# Shaping a nanobody against a DUF2795 protein

We started with a nanobody of 123 residues, set against a DUF2795 domain-containing protein from Actinomycetospora. Nothing was tested at the bench: every structure and every effect on binding is a model's prediction.

The target sequence, possibly one domain of the protein: MEDVKASAFADLLQDVAFPVRRPQIAAAVEGRGVDPLVRRKIEQIPDREYTDVFDIVVALSLTPAHLKGRRPL

The starting nanobody: QVQLQESGGGLVQPGGSLRLSCAASGDVREITNAGWYRQAPGHQRELVAVKILFGFTLYTESVKGRFTISRDNARKMVYLQMNSLKPEDTAVYYCNAHVLLPDDPDAPEYDYWGQGTQVTVSS

Numbering runs sequentially along each chain, with no antibody scheme applied.

The binder's CDR2 lay across a largely hydrophobic helical surface, with Ile52, Leu53, Phe54, Phe56 and Leu58 covering a patch that included target Ala6, Phe9, Val57, Val58 and Ser61. CDR3 followed the target's loop from Leu62 to Leu67 and reached its Arg40 and Lys41. CDR1 touched target Leu37 and Ser61.

In each trial, a script made several substitutions in the best design so far, and the variant was compared with that design.

## Trial 1

We began with Leu53 to Phe, Pro108 to Tyr and Glu109 to Tyr. Leu53 had rested on target Leu60 and Ser61, and Pro108 on target His66 and Leu67. Glu109 had formed a salt bridge with target Lys41 and hydrogen bonds with the target's Ala65 backbone.

Computed binding went down, and the starting design stayed. The variant could not be placed reliably. Tyrosine lacks the charge that paired with the lysine, a plausible cost, though any of the added rings might also have crowded the interface.

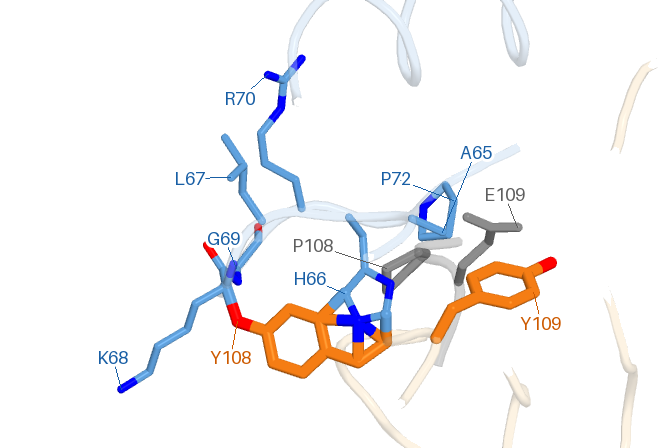
Glu109 to Tyr and Pro108 to Tyr near target Ala65, His66 and Leu67, with old side chains gray, new ones orange and target residues blue. Throughout, dashed lines are the polar contacts of just the one model drawn; the discussion ignores those that don't recur across predictions.

## Trial 2

Next came Ile52 to Val, Phe56 to Ser and Asp106 to Leu. Ile52 had touched target Val58 and Ser61, Phe56 had touched target Ala6, and Asp106's backbone had hydrogen-bonded to target Arg40.

The set was predicted to be neutral and was not kept. In a shifted pose, Val52 added target Val57, while Ser56 only grazed the target's Phe54. Leu106 retained the backbone bond, which needs no particular side chain, and reached target Leu67. Gains and losses may have cancelled.

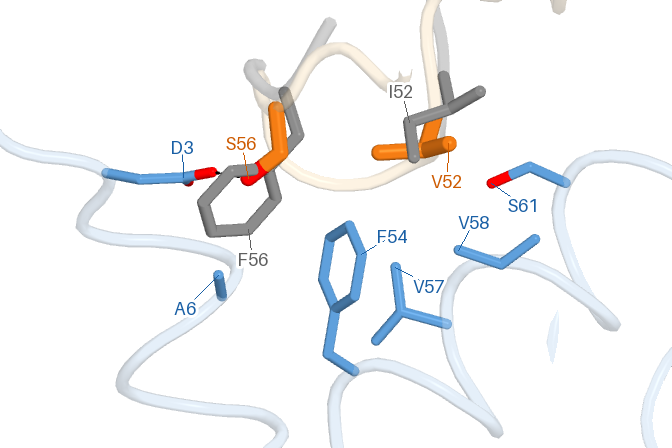
Ile52 to Val and Phe56 to Ser beside target Ala6, Phe54, Val57, Val58 and Ser61.

## Trial 3

This trial combined Asn33 to Val, Glu109 to Val and Asp111 to Tyr. Asn33 had hydrogen-bonded to the backbone of target Ser61, Glu109 had held target Lys41 and Ala65, and Asp111 had lain against target Pro64.

The predicted effect was negative, so we kept the starting design. No dependable pose emerged. Valine cannot make the glutamate's salt bridge, which put suspicion on position 109 again, without isolating it.

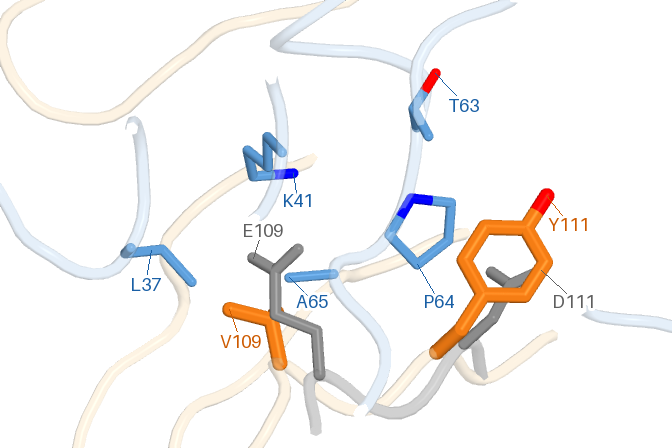
Glu109 to Val and Asp111 to Tyr, laid onto the earlier pose, near target Leu37, Lys41, Pro64 and Ala65.

## Trial 4

Here we had Ile52 to Thr, beside target Val58 and Ser61, and Asp111 to Tyr, beside target Pro64.

The pair was predicted to diminish binding and was dropped. Its placement was uncertain. Threonine resembles the valine tolerated earlier but carries a hydroxyl, which may suit this greasy patch poorly. Tyr111, present in both this trial and the previous one, was equally suspect.

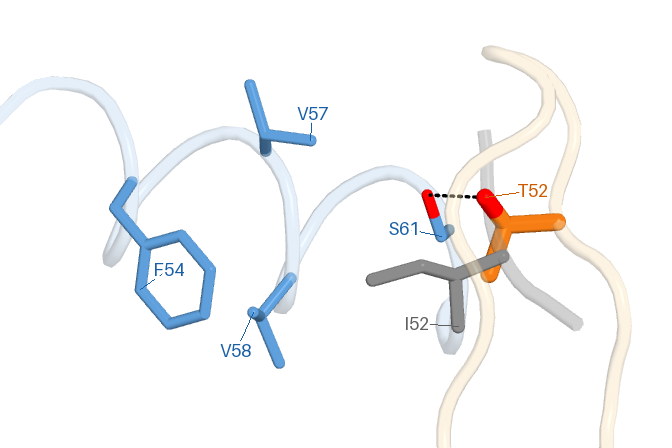
Ile52 to Thr among target Phe54, Val57, Val58 and Ser61.

## Trial 5

The substitutions were Phe54 to Asn, Phe56 to Gly and His98 to Val. The binder's Phe54 had covered target Lys5, Ala6, Phe9 and Val57, Phe56 had met target Ala6, and His98 had leaned on target Leu62 and Pro64.

These were predicted to be deleterious, leaving the starting design in place. The model found no convincing arrangement. Removing three rings at once probably stripped away too much packing surface.

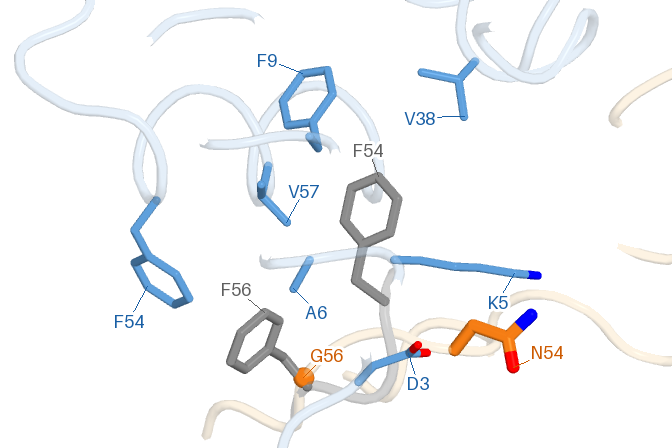
Phe54 to Asn and Phe56 to Gly, laid onto the earlier pose, near target Lys5, Ala6, Phe9 and Val57.

## Trial 6

Then came Ile52 to Gln, Pro108 to Lys and Glu109 to Tyr. The old residues had touched, respectively, target Val58 and Ser61, target His66 and Leu67, and a target stretch including Lys41 and Ala65.

Computed binding fell, and nothing was carried forward. The pose was again unresolved. Glutamine brought a polar group to a hydrophobic spot, while CDR3 lost an acid and gained a base near positively charged target residues. Either could have hurt.

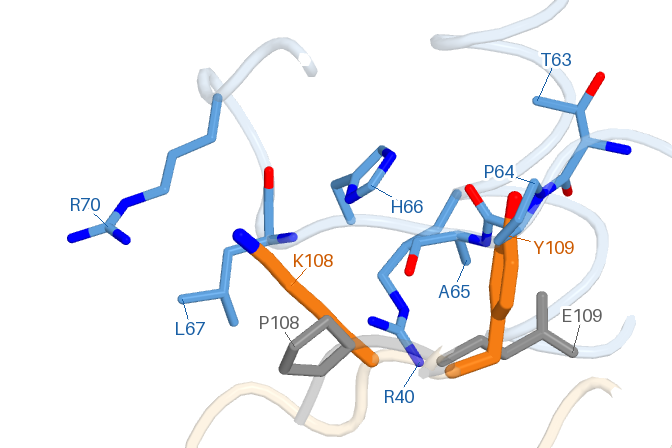
Glu109 to Tyr and Pro108 to Lys, laid onto the earlier pose, near target Arg40, Ala65, His66, Leu67 and Arg70.

## Trial 7

This trial made Phe54 to Arg, Ala107 to Ser and Pro108 to Ile. Phe54 had occupied the patch around target Phe9, Ala107's backbone had bonded to target Arg40, and Pro108 had touched target His66 and Leu67.

The combination was predicted to be beneficial and became the best design so far. Ser107 preserved the backbone bond, and Ile108 lay on target Leu67, which binder Asp106 now reached too. Binder Tyr37 gained a hydrogen bond to target Ser61 as Asn33 lost its own. Yet Arg54 found no lasting partner. The contacts do not readily explain the gain, and no single substitution can claim it.

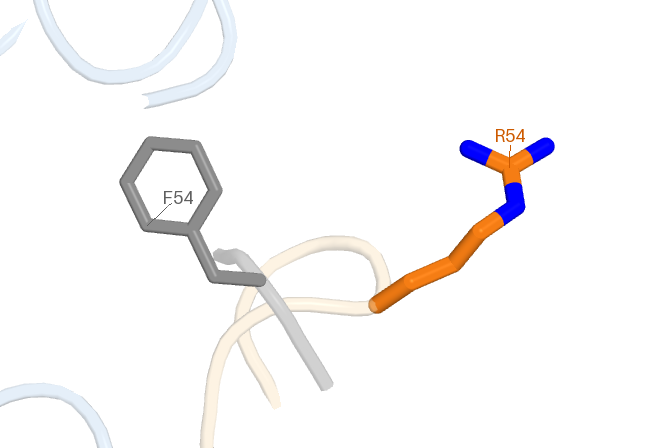
Phe54 to Arg, with the old binder laid onto the new pose and no target residue near enough to be drawn.

## Trial 8

From that design came Leu53 to Arg and Ser107 to Arg. Leu53 now sat against target Asp35, and Ser107's backbone bonded to target Arg40.

The pair was predicted to be severely damaging and was discarded. With no trustworthy pose, there was no evidence that Arg53 paired with the aspartate. Both new arginines would have been near target arginines, so repulsion and bulk are possible explanations.

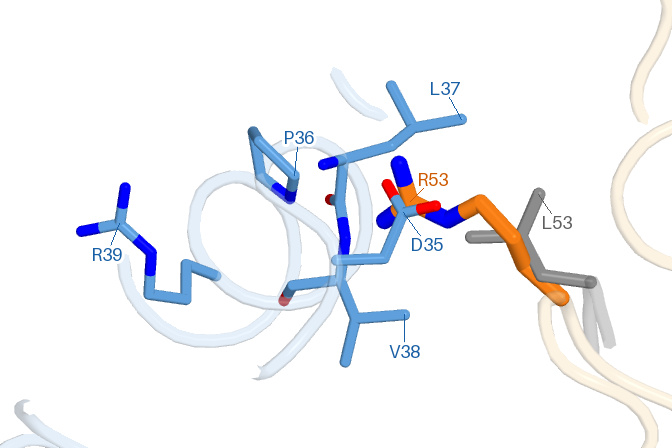
Leu53 to Arg, laid onto the earlier pose, near target Asp35, Leu37, Val38 and Arg39.

## Trial 9

Next were Asn33 to Leu and Leu53 to Ile. Asn33 by now only brushed target Lys41, Leu60 and Ser61, while Leu53 rested on target Asp35.

Computed binding went up, giving a new best design so far. Leu33 settled against target Ser61, and Ile53 kept only faint contact with target Asp35. Elsewhere, binder Lys51 formed a salt bridge with target Asp3, and binder Phe56 reached target Leu60. Since Asn33 had already lost its hydrogen bond, a hydrophobic replacement may have added packing at little cost.

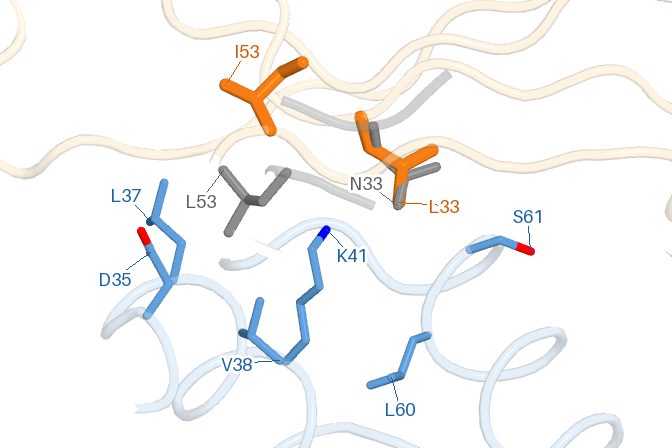
Asn33 to Leu and Leu53 to Ile near target Asp35, Lys41, Leu60 and Ser61.

## Trial 10

We then had Arg54 to Lys, Phe56 to Trp and Glu109 to Tyr. In the current pose, Arg54 formed a salt bridge with target Asp35, and Phe56 nestled among target Val4, Phe9, Val57 and Leu60. Glu109 still held target Lys41 and Ala65.

The predicted effect was strongly negative, and the trial 9 design stayed. The variant had no reliable placement. Tryptophan may have been too large for the space, and the glutamate's salt bridge was once more removed.

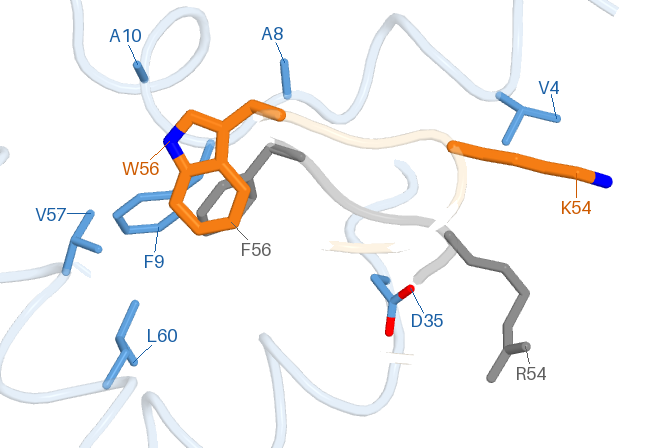
Phe56 to Trp and Arg54 to Lys near target Val4, Phe9, Asp35, Val57 and Leu60.

## Trial 11

This set comprised Leu33 to Lys, Phe56 to Leu and Asp111 to Glu. Leu33 had touched target Ser61, Phe56 the hydrophobic cluster around target Phe9, and Asp111 target Pro64.

It was predicted to diminish binding sharply and was set aside. The pose was too uncertain to read. Lys33 would have brought a positive charge near target Lys41, and Leu56 may have filled the ring's place poorly.

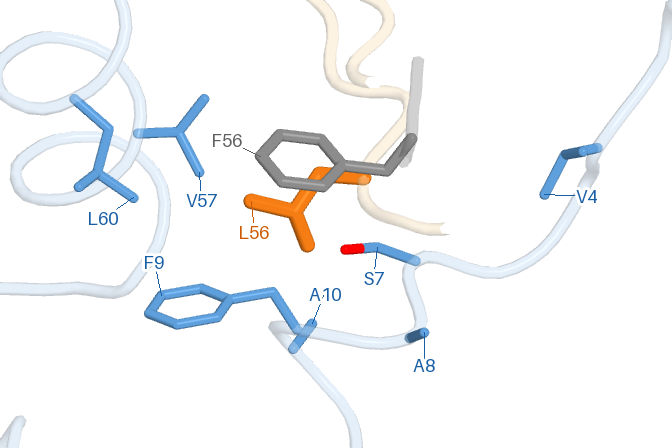
Phe56 to Leu among target Val4, Phe9, Val57 and Leu60.

## Trial 12

Here the substitutions were Tyr59 to Lys, Ile108 to Leu and Tyr110 to Thr. Tyr59 had skimmed the target's Phe54, Ile108 had touched target His66, and Tyr110 had no consistent partner.

Computed binding dropped steeply, so none was kept. Leu108 actually spread over target Arg40, His66 and Leu67, while Lys59 and Thr110 lightly touched target Val4 and Pro64, respectively. However, binder Lys51 lost its salt bridge, and Phe56 left target Leu60. The tyrosines may have supported the binding loops, though the contacts alone hardly explain so large a fall.

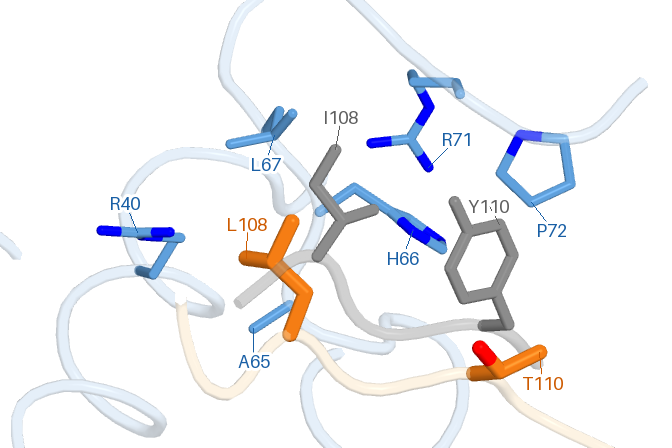
Ile108 to Leu and Tyr110 to Thr near target Arg40, Ala65, His66 and Leu67.

## Trial 13

Then came Arg54 to Lys, Gly55 to Ser and Tyr59 to Phe. Arg54 had paired with target Asp35, Gly55 had shared a backbone hydrogen bond with target Val4, and Tyr59 had skimmed the target's Phe54.

The set was predicted to be tolerated, with no clear gain, and the trial 9 design remained. Lys54 only grazed target Asp35, Ser55 brushed target Lys5 and Val38, and Phe59 kept the tyrosine's light contact. Binder Glu109 gained target Leu37. The Arg54 salt bridge therefore seemed dispensable, suggesting that Lys54 was not the main problem in trial 10.

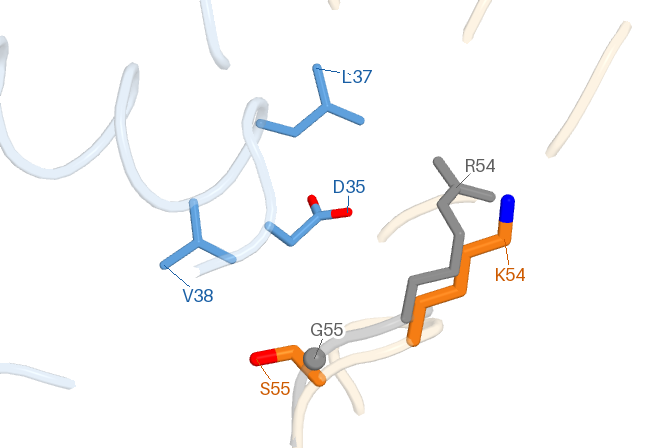
Gly55 to Ser and Arg54 to Lys near target Asp35, Leu37 and Val38.

## Trial 14

This trial paired Ile52 to Leu with Ile108 to Pro. Ile52 had been in marginal contact with target Val38, and Ile108 had rested on target His66.

The pair was predicted to be deleterious and was not retained. Leu52 pressed more firmly on target Val38, and Pro108 touched target His66 and Pro72, but binder Lys51 lost its salt bridge. That loss, or the restored proline's constraint on CDR3, may have outweighed the added packing.

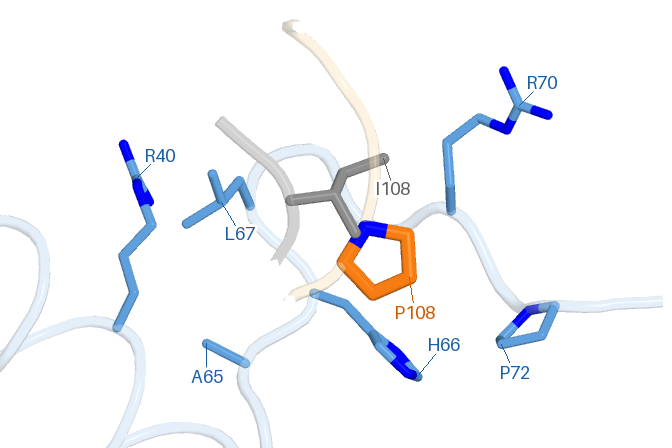
Ile108 to Pro near target Arg40, His66, Leu67 and Pro72.

## Trial 15

Next were Ile52 to Leu, Ile53 to Leu and Arg54 to Phe. The isoleucines had only grazed target Val38 and Asp35, respectively, and Arg54 had paired with that aspartate.

Together they were predicted to boost binding, and this became the best design so far. The pose shifted, returning CDR2 to its original patch. Leu52 lay across target Phe54, Val57, Val58 and Ser61. Leu53 regained target Leu60 and a backbone hydrogen bond to target Ser61. The binder's Phe54 covered target Lys5, Ala6, Phe9, Val38 and Val57, and bonded backbone to backbone with Ala6.

Broad hydrophobic burial probably outweighed the lost salt bridge. Leu52 had also appeared in trial 14, so any value it had seemed to depend on its neighbours.

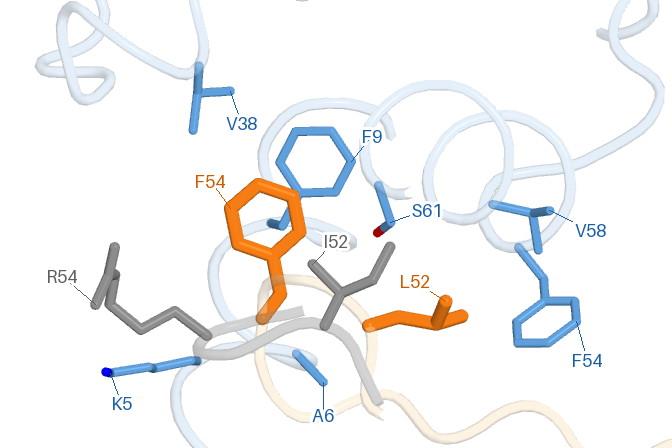
Arg54 to Phe and Ile52 to Leu, with the old binder laid onto the new pose, near target Ala6, Phe9, Phe54, Val58 and Ser61.

## Trial 16

We then had Phe54 to Leu, Gly55 to Pro and Phe56 to Leu. The binder's Phe54 had covered the patch around target Phe9, Gly55 had no stable contact, and Phe56 had touched target Ala6, Phe54 and Val57.

Computed binding went far down, and the trial 15 design stayed. In a shifted pose, Leu54 moved to target Asp35, Pro55 brushed target Glu2, Lys5 and Ala6, and Leu56 met target Ala6 and Phe9. Binder Leu52 lost target Phe54 and Val57. Proline may have distorted the turn, or the leucines may have been poor stand-ins for the rings.

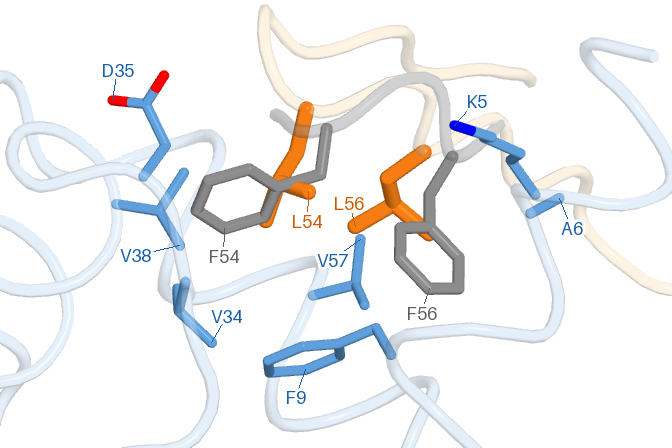
Phe54 to Leu and Phe56 to Leu, with the old binder laid onto the new pose, near target Ala6, Phe9, Asp35 and Val57.

## What this target wants

The best design overall came from trial 15: QVQLQESGGGLVQPGGSLRLSCAASGDVREITLAGWYRQAPGHQRELVAVKLLFGFTLYTESVKGRFTISRDNARKMVYLQMNSLKPEDTAVYYCNAHVLLPDDPDSIEYDYWGQGTQVTVSS

It differed from the start by Asn33 to Leu, Ile52 to Leu, Ala107 to Ser and Pro108 to Ile. Its predicted binding was far better than the starting design's, with moderate confidence in the modelled interface.

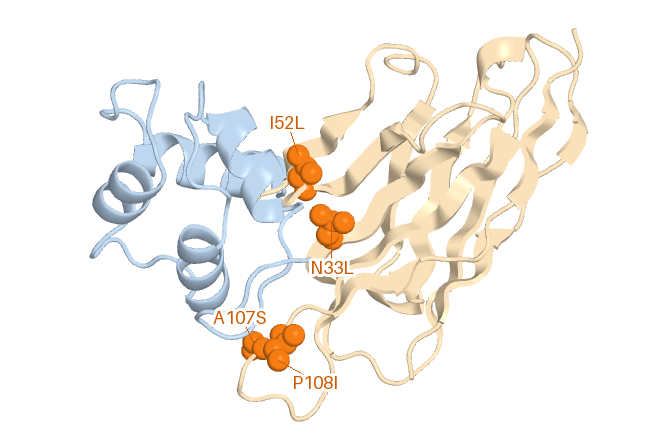
The whole final complex, with the target pale blue, the binder pale orange and side chains that differ from the start as orange spheres.

The predictions favored a hydrophobic CDR2 over the target's helices: leucines at binder positions 52, 53 and 58 around target Val57 to Ser61, and phenylalanines at 54 and 56 toward target Ala6 and Val57. Binder Leu33 extended this surface to target Ser61 and Leu62. Position 54 could also accommodate a basic residue, though in a different arrangement.

In CDR3, the predictions favored Glu109 for target Lys41 and the Ala65 backbone, Ile108 against target Leu67, and backbone hydrogen bonds from 106 and 107 to target Arg40. Binder His98 covered target Leu62 and Pro64.

Every variant that replaced Glu109 or Asp111 lost predicted binding. So did those with polar residues at 52, or with new positive charges at 33, 53, 59, 107 or 108. Because substitutions always came in groups, these are patterns to avoid rather than verdicts on single residues. Overall, the predictions favored close hydrophobic packing on the helices and an acidic partner for the target's basic edge.